The target is a metalloregulator ArsR/SmtB family transcription factor from Actinomycetota.

Target sequence: MDVFAVLAEPARRRILDRLRRSESSVGELVRELSMGQPAVSKHLKVLREAGLVSSRTAAQQRIYRVEPRPLAALDEWLAPYRRLWDDRLDALEAHLDRQE

Starting binder: SEDDIFMILFKIEDPFDEEEAREMYRLLMRIRRLVERRIEREGEEPSEEEIEEFREALEKLKEMYERYKPYLSDRNVRMVKLFQRFLEQQINQ

Here is the predicted structure of the unmutated complex.
Amino acid sequence: MDVFAVLAEPARRRILDRLRRSESSVGELVRELSMGQPAVSKHLKVLREAGLVSSRTAAQQRIYRVEPRPLAALDEWLAPYRRLWDDRLDALEAHLDRQE
Amino acid sequence: SEDDIFMILFKIEDPFDEEEAREMYRLLMRIRRLVERRIEREGEEPSEEEIEEFREALEKLKEMYERYKPYLSDRNVRMVKLFQRFLEQQINQ
Repeated sequence: MDVFAVLAEPARRRILDRLRRSESSVGELVRELSMGQPAVSKHLKVLREAGLVSSRTAAQQRIYRVEPRPLAALDEWLAPYRRLWDDRLDALEAHLDRQE
Repeated sequence: SEDDIFMILFKIEDPFDEEEAREMYRLLMRIRRLVERRIEREGEEPSEEEIEEFREALEKLKEMYERYKPYLSDRNVRMVKLFQRFLEQQINQ
């Protein structure tokens, strides 16, 4: 499953956003995101298989963290399209400024 | 396509569910096309039908903005504000 399909799911984006702030256990995600544990575990599996999160064992808990490299690659891929969009907004703004 | 890429960027930046994202996307793309057509025909007076179309789009855009503004990215807020400004200008000519 490609990264875009993985990120299309809002629940997975919520999990990534939480993990971006700090690494976390499944239990913490369940409590903080108000999501059922089976759903959190399923989404974490998908995210891990896509390389977007990794885990380690600490004190008999599994701790998840975001993997920044795949997200940086996605961001780099999107940057030209963001600039295209920004350029269009700049052009619209300039057009509107001329109409005054 | 540009529309597909815009949808991807919109979904990634804003935390809306799929139905909300699709509804807002359709509105924003409709307005984008209205803007493009008007700029291409700059100098021509809009018809009464076009002005009513602009009023309807503006009303829906304002409703969408008020409903979702706590969740919109800065880029999307900027887009909405520029679209609002454009539509108001066309209506008030």

Every structure and binding outcome here comes from prediction, and nothing has been measured.

Trial 1 makes the substitutions E13->Q and L82->R in the starting binder, our first baseline, and is predicted to be strongly deleterious. In the baseline, binder E13 in helix 1 forms a salt bridge with target R82, while binder L82 in helix 4 rests against target L89, L92 and E93. The variant cannot be placed reliably on the target. Losing a charge pair or pushing a charge between leucines could each explain this. Neither substitution is kept.

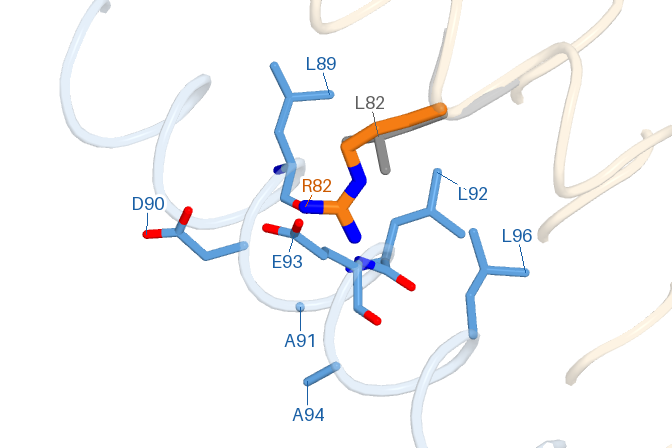
L82->R overlaid on the baseline pose, with the old side chain gray, the new one orange, and target residues including L89, L92 and E93 blue. Throughout, dashed lines are the polar contacts of just the one model drawn; only those that persist from model to model count as bonds in the text.

Trial 2 combines L9->I and M79->Q, and the modelled interface improves. In helix 1, I9 retains the leucine's contacts with target L78 and R82 and adds Y81 and W85. In helix 4, Q79 lies against target W85 and L89 as methionine did, but its amide also hydrogen-bonds to W85. Binder F6 gains contact with target L84 and R88. Closer packing and polar pairing around the tryptophan may both contribute. This becomes the baseline.

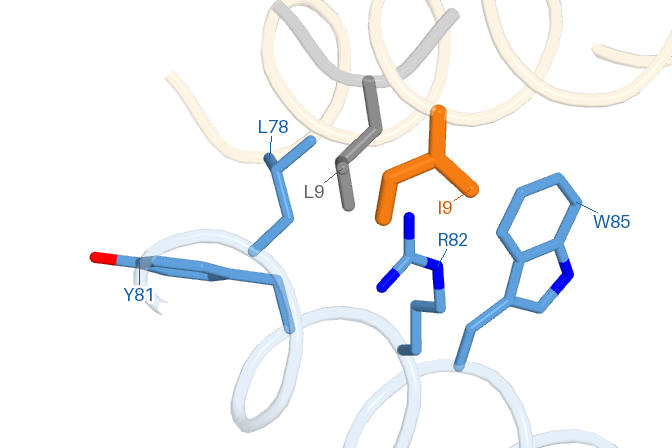
L9->I beside target L78, Y81, R82 and W85.

Trial 3, with E42->L and R85->Y, is predicted to bind far worse. Binder E42, in a loop, hydrogen-bonds to target Q99, and binder R85 in helix 4 lies along target L96 while pairing with D97 and E100. The variant's pose is uncertain, but leucine cannot supply that side-chain hydrogen bond, and tyrosine has no positive charge for the acids. The baseline stands.

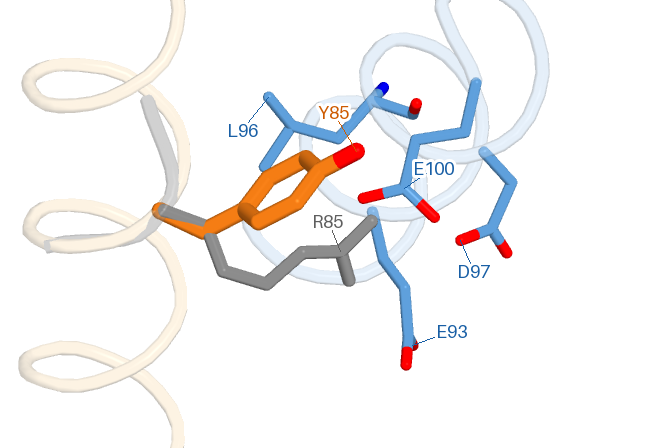
R85->Y overlaid on the baseline pose, near target L96, D97 and E100.

Trial 4 introduces F6->L and R75->E and comes out far behind in the prediction. Binder F6 in helix 1 nestles against target L84, W85 and R88. Binder R75 in helix 4 touches target R82 and W85 and forms a salt bridge with D86. No dependable pose emerges for the variant. Glutamate might relieve repulsion from target R82, but it would face the acidic D86, and losing the phenyl ring may cost packing too. Both are discarded.

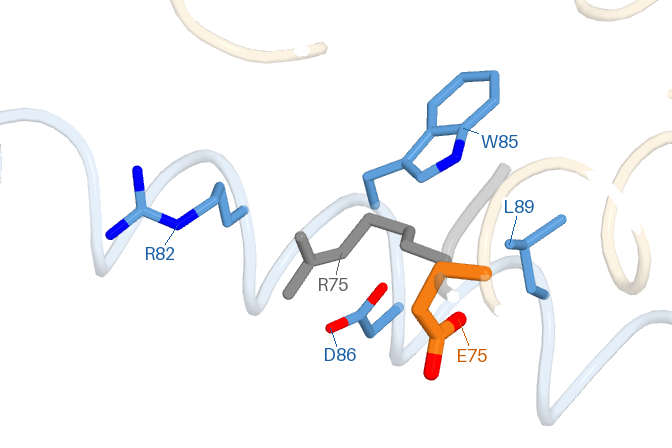
R75->E with target R82, W85, D86 and L89.

In trial 5, V35->S and R75->L are predicted to diminish binding. S35 in helix 2 still meets target L92, though with less nonpolar surface than valine. L75 loses the salt bridge and only grazes target D86 and L89. Binder F6 also loses target L84, and binder L82 loses target L92, suggesting that the loosening spreads beyond the substituted sites. The baseline is unchanged.

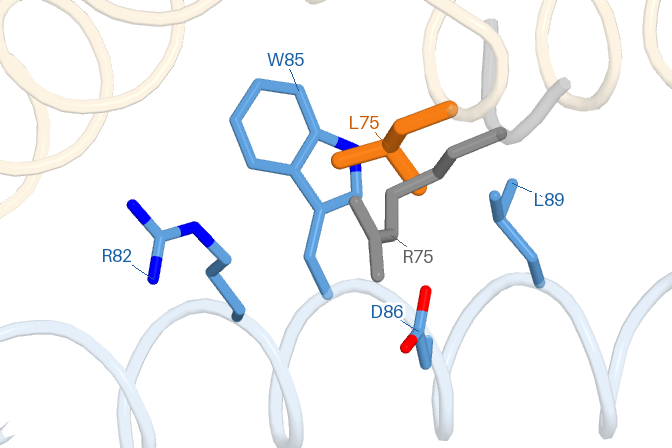
R75->L with target R82, W85, D86 and L89.

Trial 6 makes E18->K and E36->M in helix 2, and the modelled interface deteriorates. Binder E18 contacts target P10 and pairs with R13, whereas K18 merely brushes target A8. Binder E36 hardly reaches target R88, and M36 finds no lasting partner. The charge reversal seems the likelier cause, although it is not tested alone. Neither is carried forward.

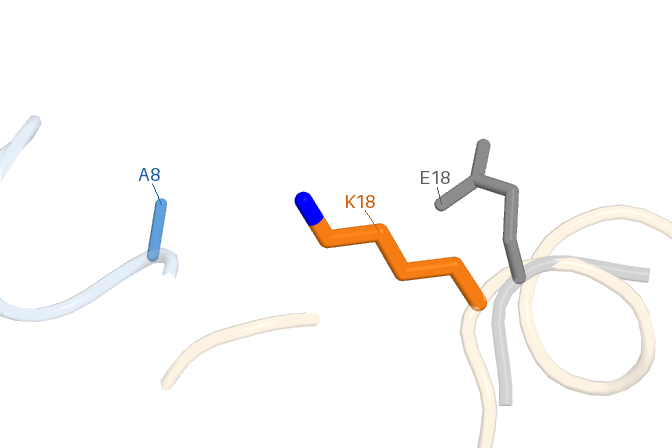
E18->K near target A8, with the old binder overlaid on the new pose.

Trial 7 brings together E42->W, L82->I and F83->L, a set predicted to be strongly deleterious. In the baseline, binder L82 and F83 both press on target L92, and binder E42 bonds to target Q99. The variant has no trustworthy pose. The helix 4 substitutions remain hydrophobic, so shape may matter there, but the bulky tryptophan in the loop could equally be responsible. All are dropped.

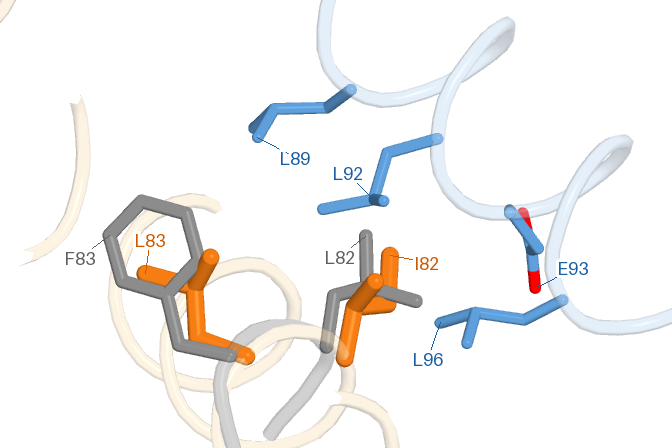
L82->I and F83->L overlaid on the baseline pose, with target L89, L92, E93 and L96.

With L82->A and R85->K, trial 8 falls far behind in the prediction. Its placement is too uncertain to read new contacts. Alanine would remove most of the side chain lying against target L89, L92 and E93. Lysine keeps the charge but lacks arginine's broad guanidinium group, which may better span target D97 and E100. The baseline stays.

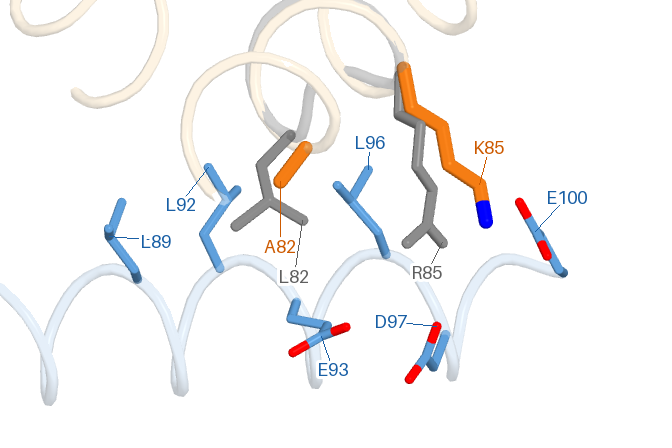
L82->A and R85->K overlaid on the baseline pose, with target L89, L92, D97 and E100.

Trial 9 tests R78->L and Q89->A in helix 4 and is predicted to bind worse. Binder R78 lies across target L89 and forms salt bridges with D90 and E93, while its replacement only skims L89. Alanine at binder position 89 gives up the glutamine's contact with target Q99. Leaving the target's acids unpaired plausibly accounts for part of the decline. Neither is retained.

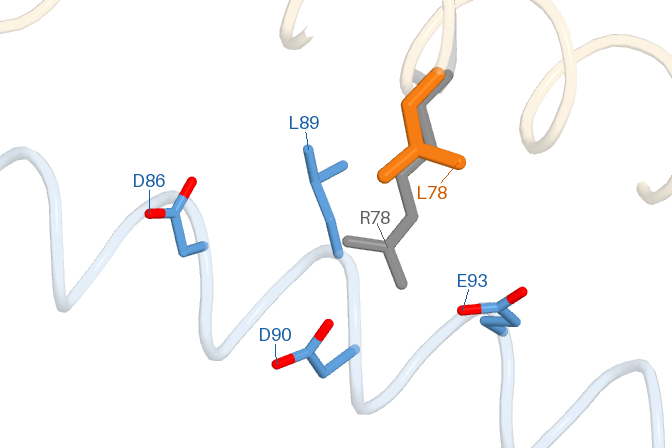
R78->L with target D86, L89, D90 and E93.

Trial 10, K11->A with Q89->R, is predicted to be neutral. In helix 1, binder K11 sits against the similarly charged target R13, and A11 replaces that contact with a backbone hydrogen bond. Binder R89 keeps the contact with target Q99, adding hydrogen bonds to it and to the L96 backbone, packing against L96 and a salt bridge with E100. Binder E18, however, now lies near the acidic target E9. The contacts do not clearly explain why these gains bring no advantage, and the baseline remains.

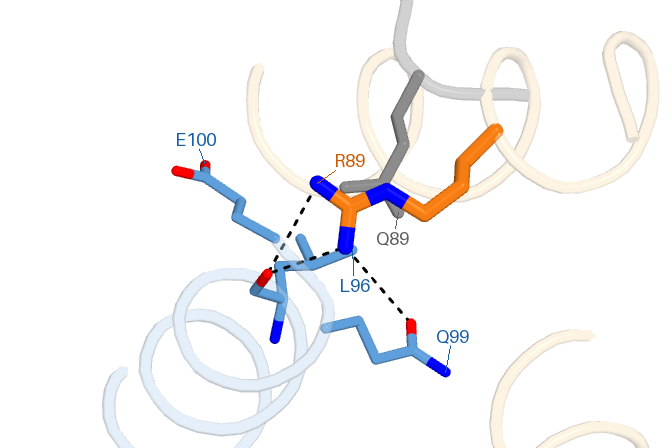
Q89->R with target L96, Q99 and E100.

In trial 11, R78->M and L82->E are predicted to diminish binding sharply. The model settles on no reliable arrangement. Methionine cannot reproduce the arginine's salt bridges with target D90 and E93, and glutamate would put a negative charge against target L89 and L92, close to E93. Both changes appear poorly suited to this hydrophobic, acid-edged surface and are set aside.

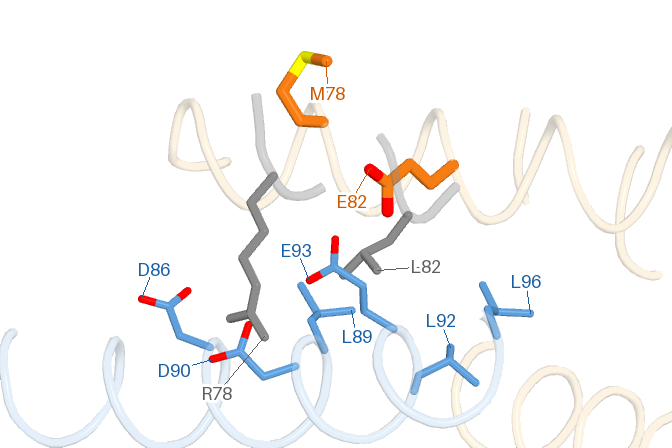
L82->E and R78->M with target L89, D90, L92 and E93.

Trial 12 pairs I5->V with R75->M and comes out behind in the prediction. V5 in helix 1 keeps target Y81 and adds W77, but M75 loses the salt bridge and has only glancing contact with target W85, D86 and L89. Binder E2 and R32 gain target W85, while binder F6 loses target L84 and R88, and binder I8 loses target F4. As in trials 4 and 5, the missing arginine is a plausible cause. The baseline holds.

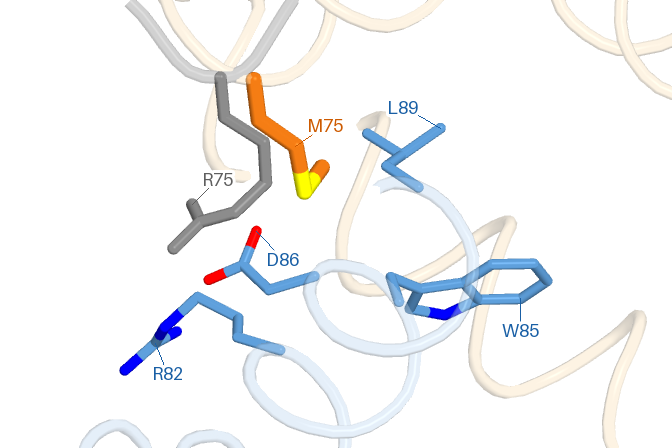
R75->M with target R82, W85, D86 and L89.

Trial 13 makes R78->H and L82->M, and the modelled interface deteriorates severely. New contacts cannot be assigned with confidence. Histidine is shorter than arginine and mostly uncharged, so it is unlikely to hold target D90 and E93. Flexible methionine may also fit target L89 and L92 less snugly than leucine. Neither is adopted.

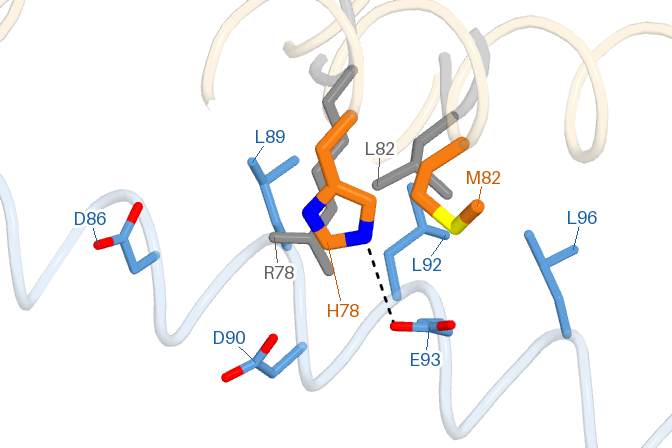
L82->M and R78->H with target L89, D90, L92 and E93.

Trial 14 introduces E36->D and N76->S and comes out about level in the prediction. Binder D36 turns a marginal contact with target R88 into a salt bridge, while S76 in helix 4 loses the asparagine's faint contact with target W85. The effects may cancel, or both positions may be too peripheral to matter much. The baseline is kept.

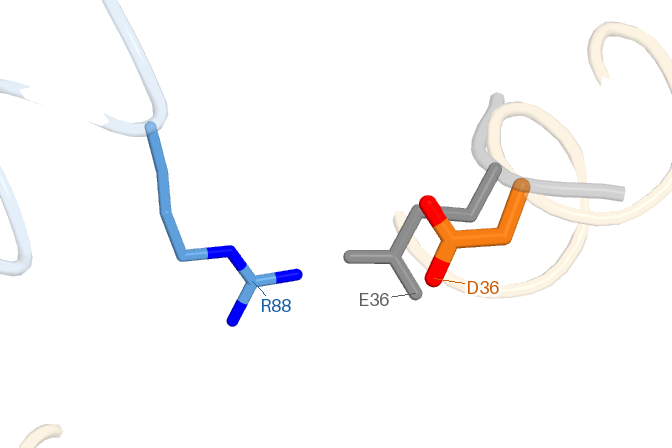
E36->D near target R88, with the old binder overlaid on the new pose.

Trial 15 combines R32->Y, R78->S and Q79->A and is predicted to be deleterious. Binder R32 in helix 2 sits near the positive target R88, so tyrosine could ease repulsion. However, serine cannot form salt bridges with target D90 and E93, and alanine lacks the amide that bonds to target W85. With the variant's pose unresolved, these remain inferences. None is kept.

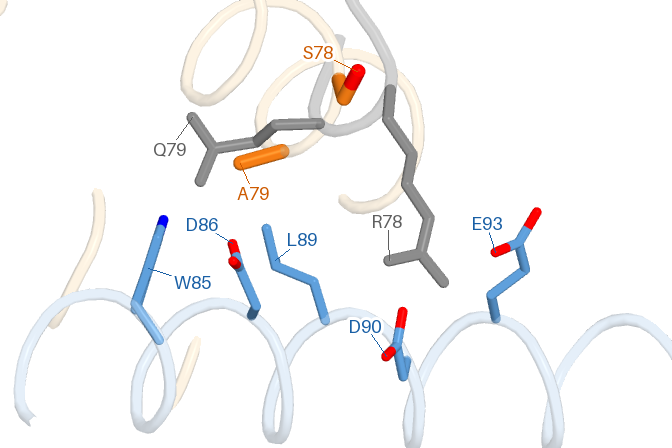
Q79->A and R78->S with target W85, L89, D90 and E93.

In trial 16, the helix 1 substitutions I8->K, K11->I and I12->L are predicted to boost binding. Binder K8 preserves the contact with target F4. I11 removes a positive charge beside target R13, bonds to that residue through the backbone, and lies against target F4 and A8. L12 exchanges weak contacts with target L74 and L78 for packing against F4 and L7. Elsewhere, binder F6 gains target Y81, binder F10 gains target W85, and binder D14 makes a backbone hydrogen bond to target R13. Fuller coverage of the target's nonpolar N-terminal patch probably helps. All three enter the baseline.

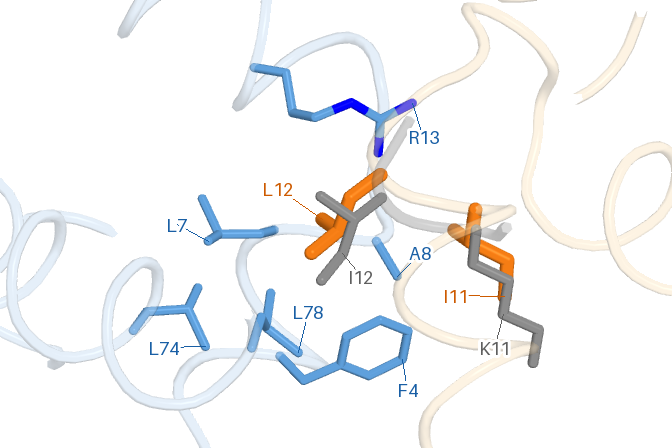
I12->L and K11->I near target F4, L7, A8 and R13, with the old binder overlaid on the new pose.

Trial 17, with I5->A and D14->S, is predicted to bind far better. Binder A5 touches target W77 and Y81, just as isoleucine does in the baseline, and S14 in the loop keeps the backbone hydrogen bond to target R13. These unchanged contacts do not explain the gain. Alanine favors helices and might sit more easily against the aromatic rings, but its effect cannot be separated from the serine's. Both are kept.

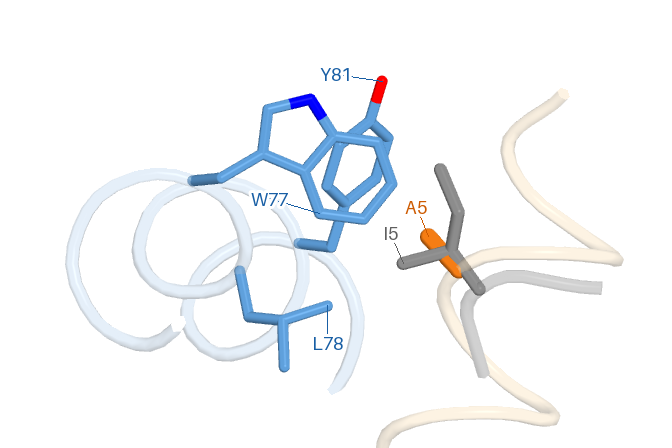
I5->A with target W77, L78 and Y81.

The trial 17 design is the best overall, with a confidently modelled interface and far better predicted binding than the start. It carries I5->A, I8->K, L9->I, K11->I, I12->L, D14->S and M79->Q.

Final binder: SEDDAFMKIFILESPFDEEEAREMYRLLMRIRRLVERRIEREGEEPSEEEIEEFREALEKLKEMYERYKPYLSDRNVRQVKLFQRFLEQQINQ

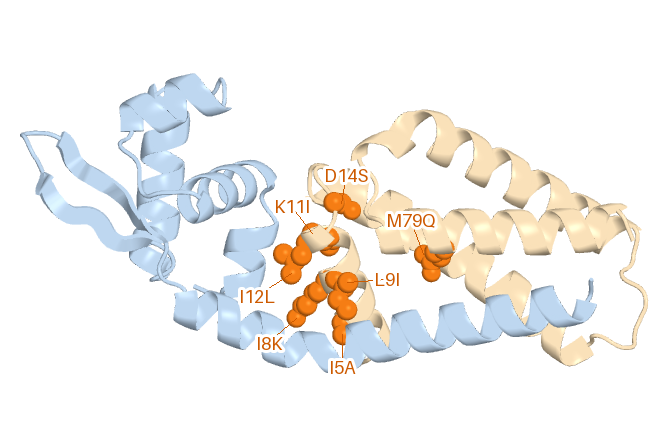
The final complex, with the target pale blue, the binder pale orange and side chains that differ from the start as orange spheres.

Against this target, the predictions favor a fitted hydrophobic face bordered by complementary charges. On binder helix 1, that means a small A5 against target W77 and Y81, aromatic F6 and F10 with branched I9 around target W85, and nonpolar I11 and L12 over target F4, L7 and A8. Binder positions 11 and 14 hold target R13 through backbone hydrogen bonds.

On binder helix 4, they favor Q79 hydrogen-bonding to target W85, and hydrophobic L82, F83 and F86 along target L89, L92 and L96. Arginines serve the acidic border: binder R75 pairs with target D86, binder R78 with target D90 and E93, and binder R85 with target D97 and E100.

The predictions disfavor replacing those arginines, binder L82, or binder E42, which bonds to target Q99. Every variant that does so falls behind, even with conservative replacements, although each carries other substitutions that may share the blame. Extra salt bridges from binder positions 36 and 89 bring no evident gain, so the predictions favor preserving helix 4's leucine and arginines while refining the fit of helix 1.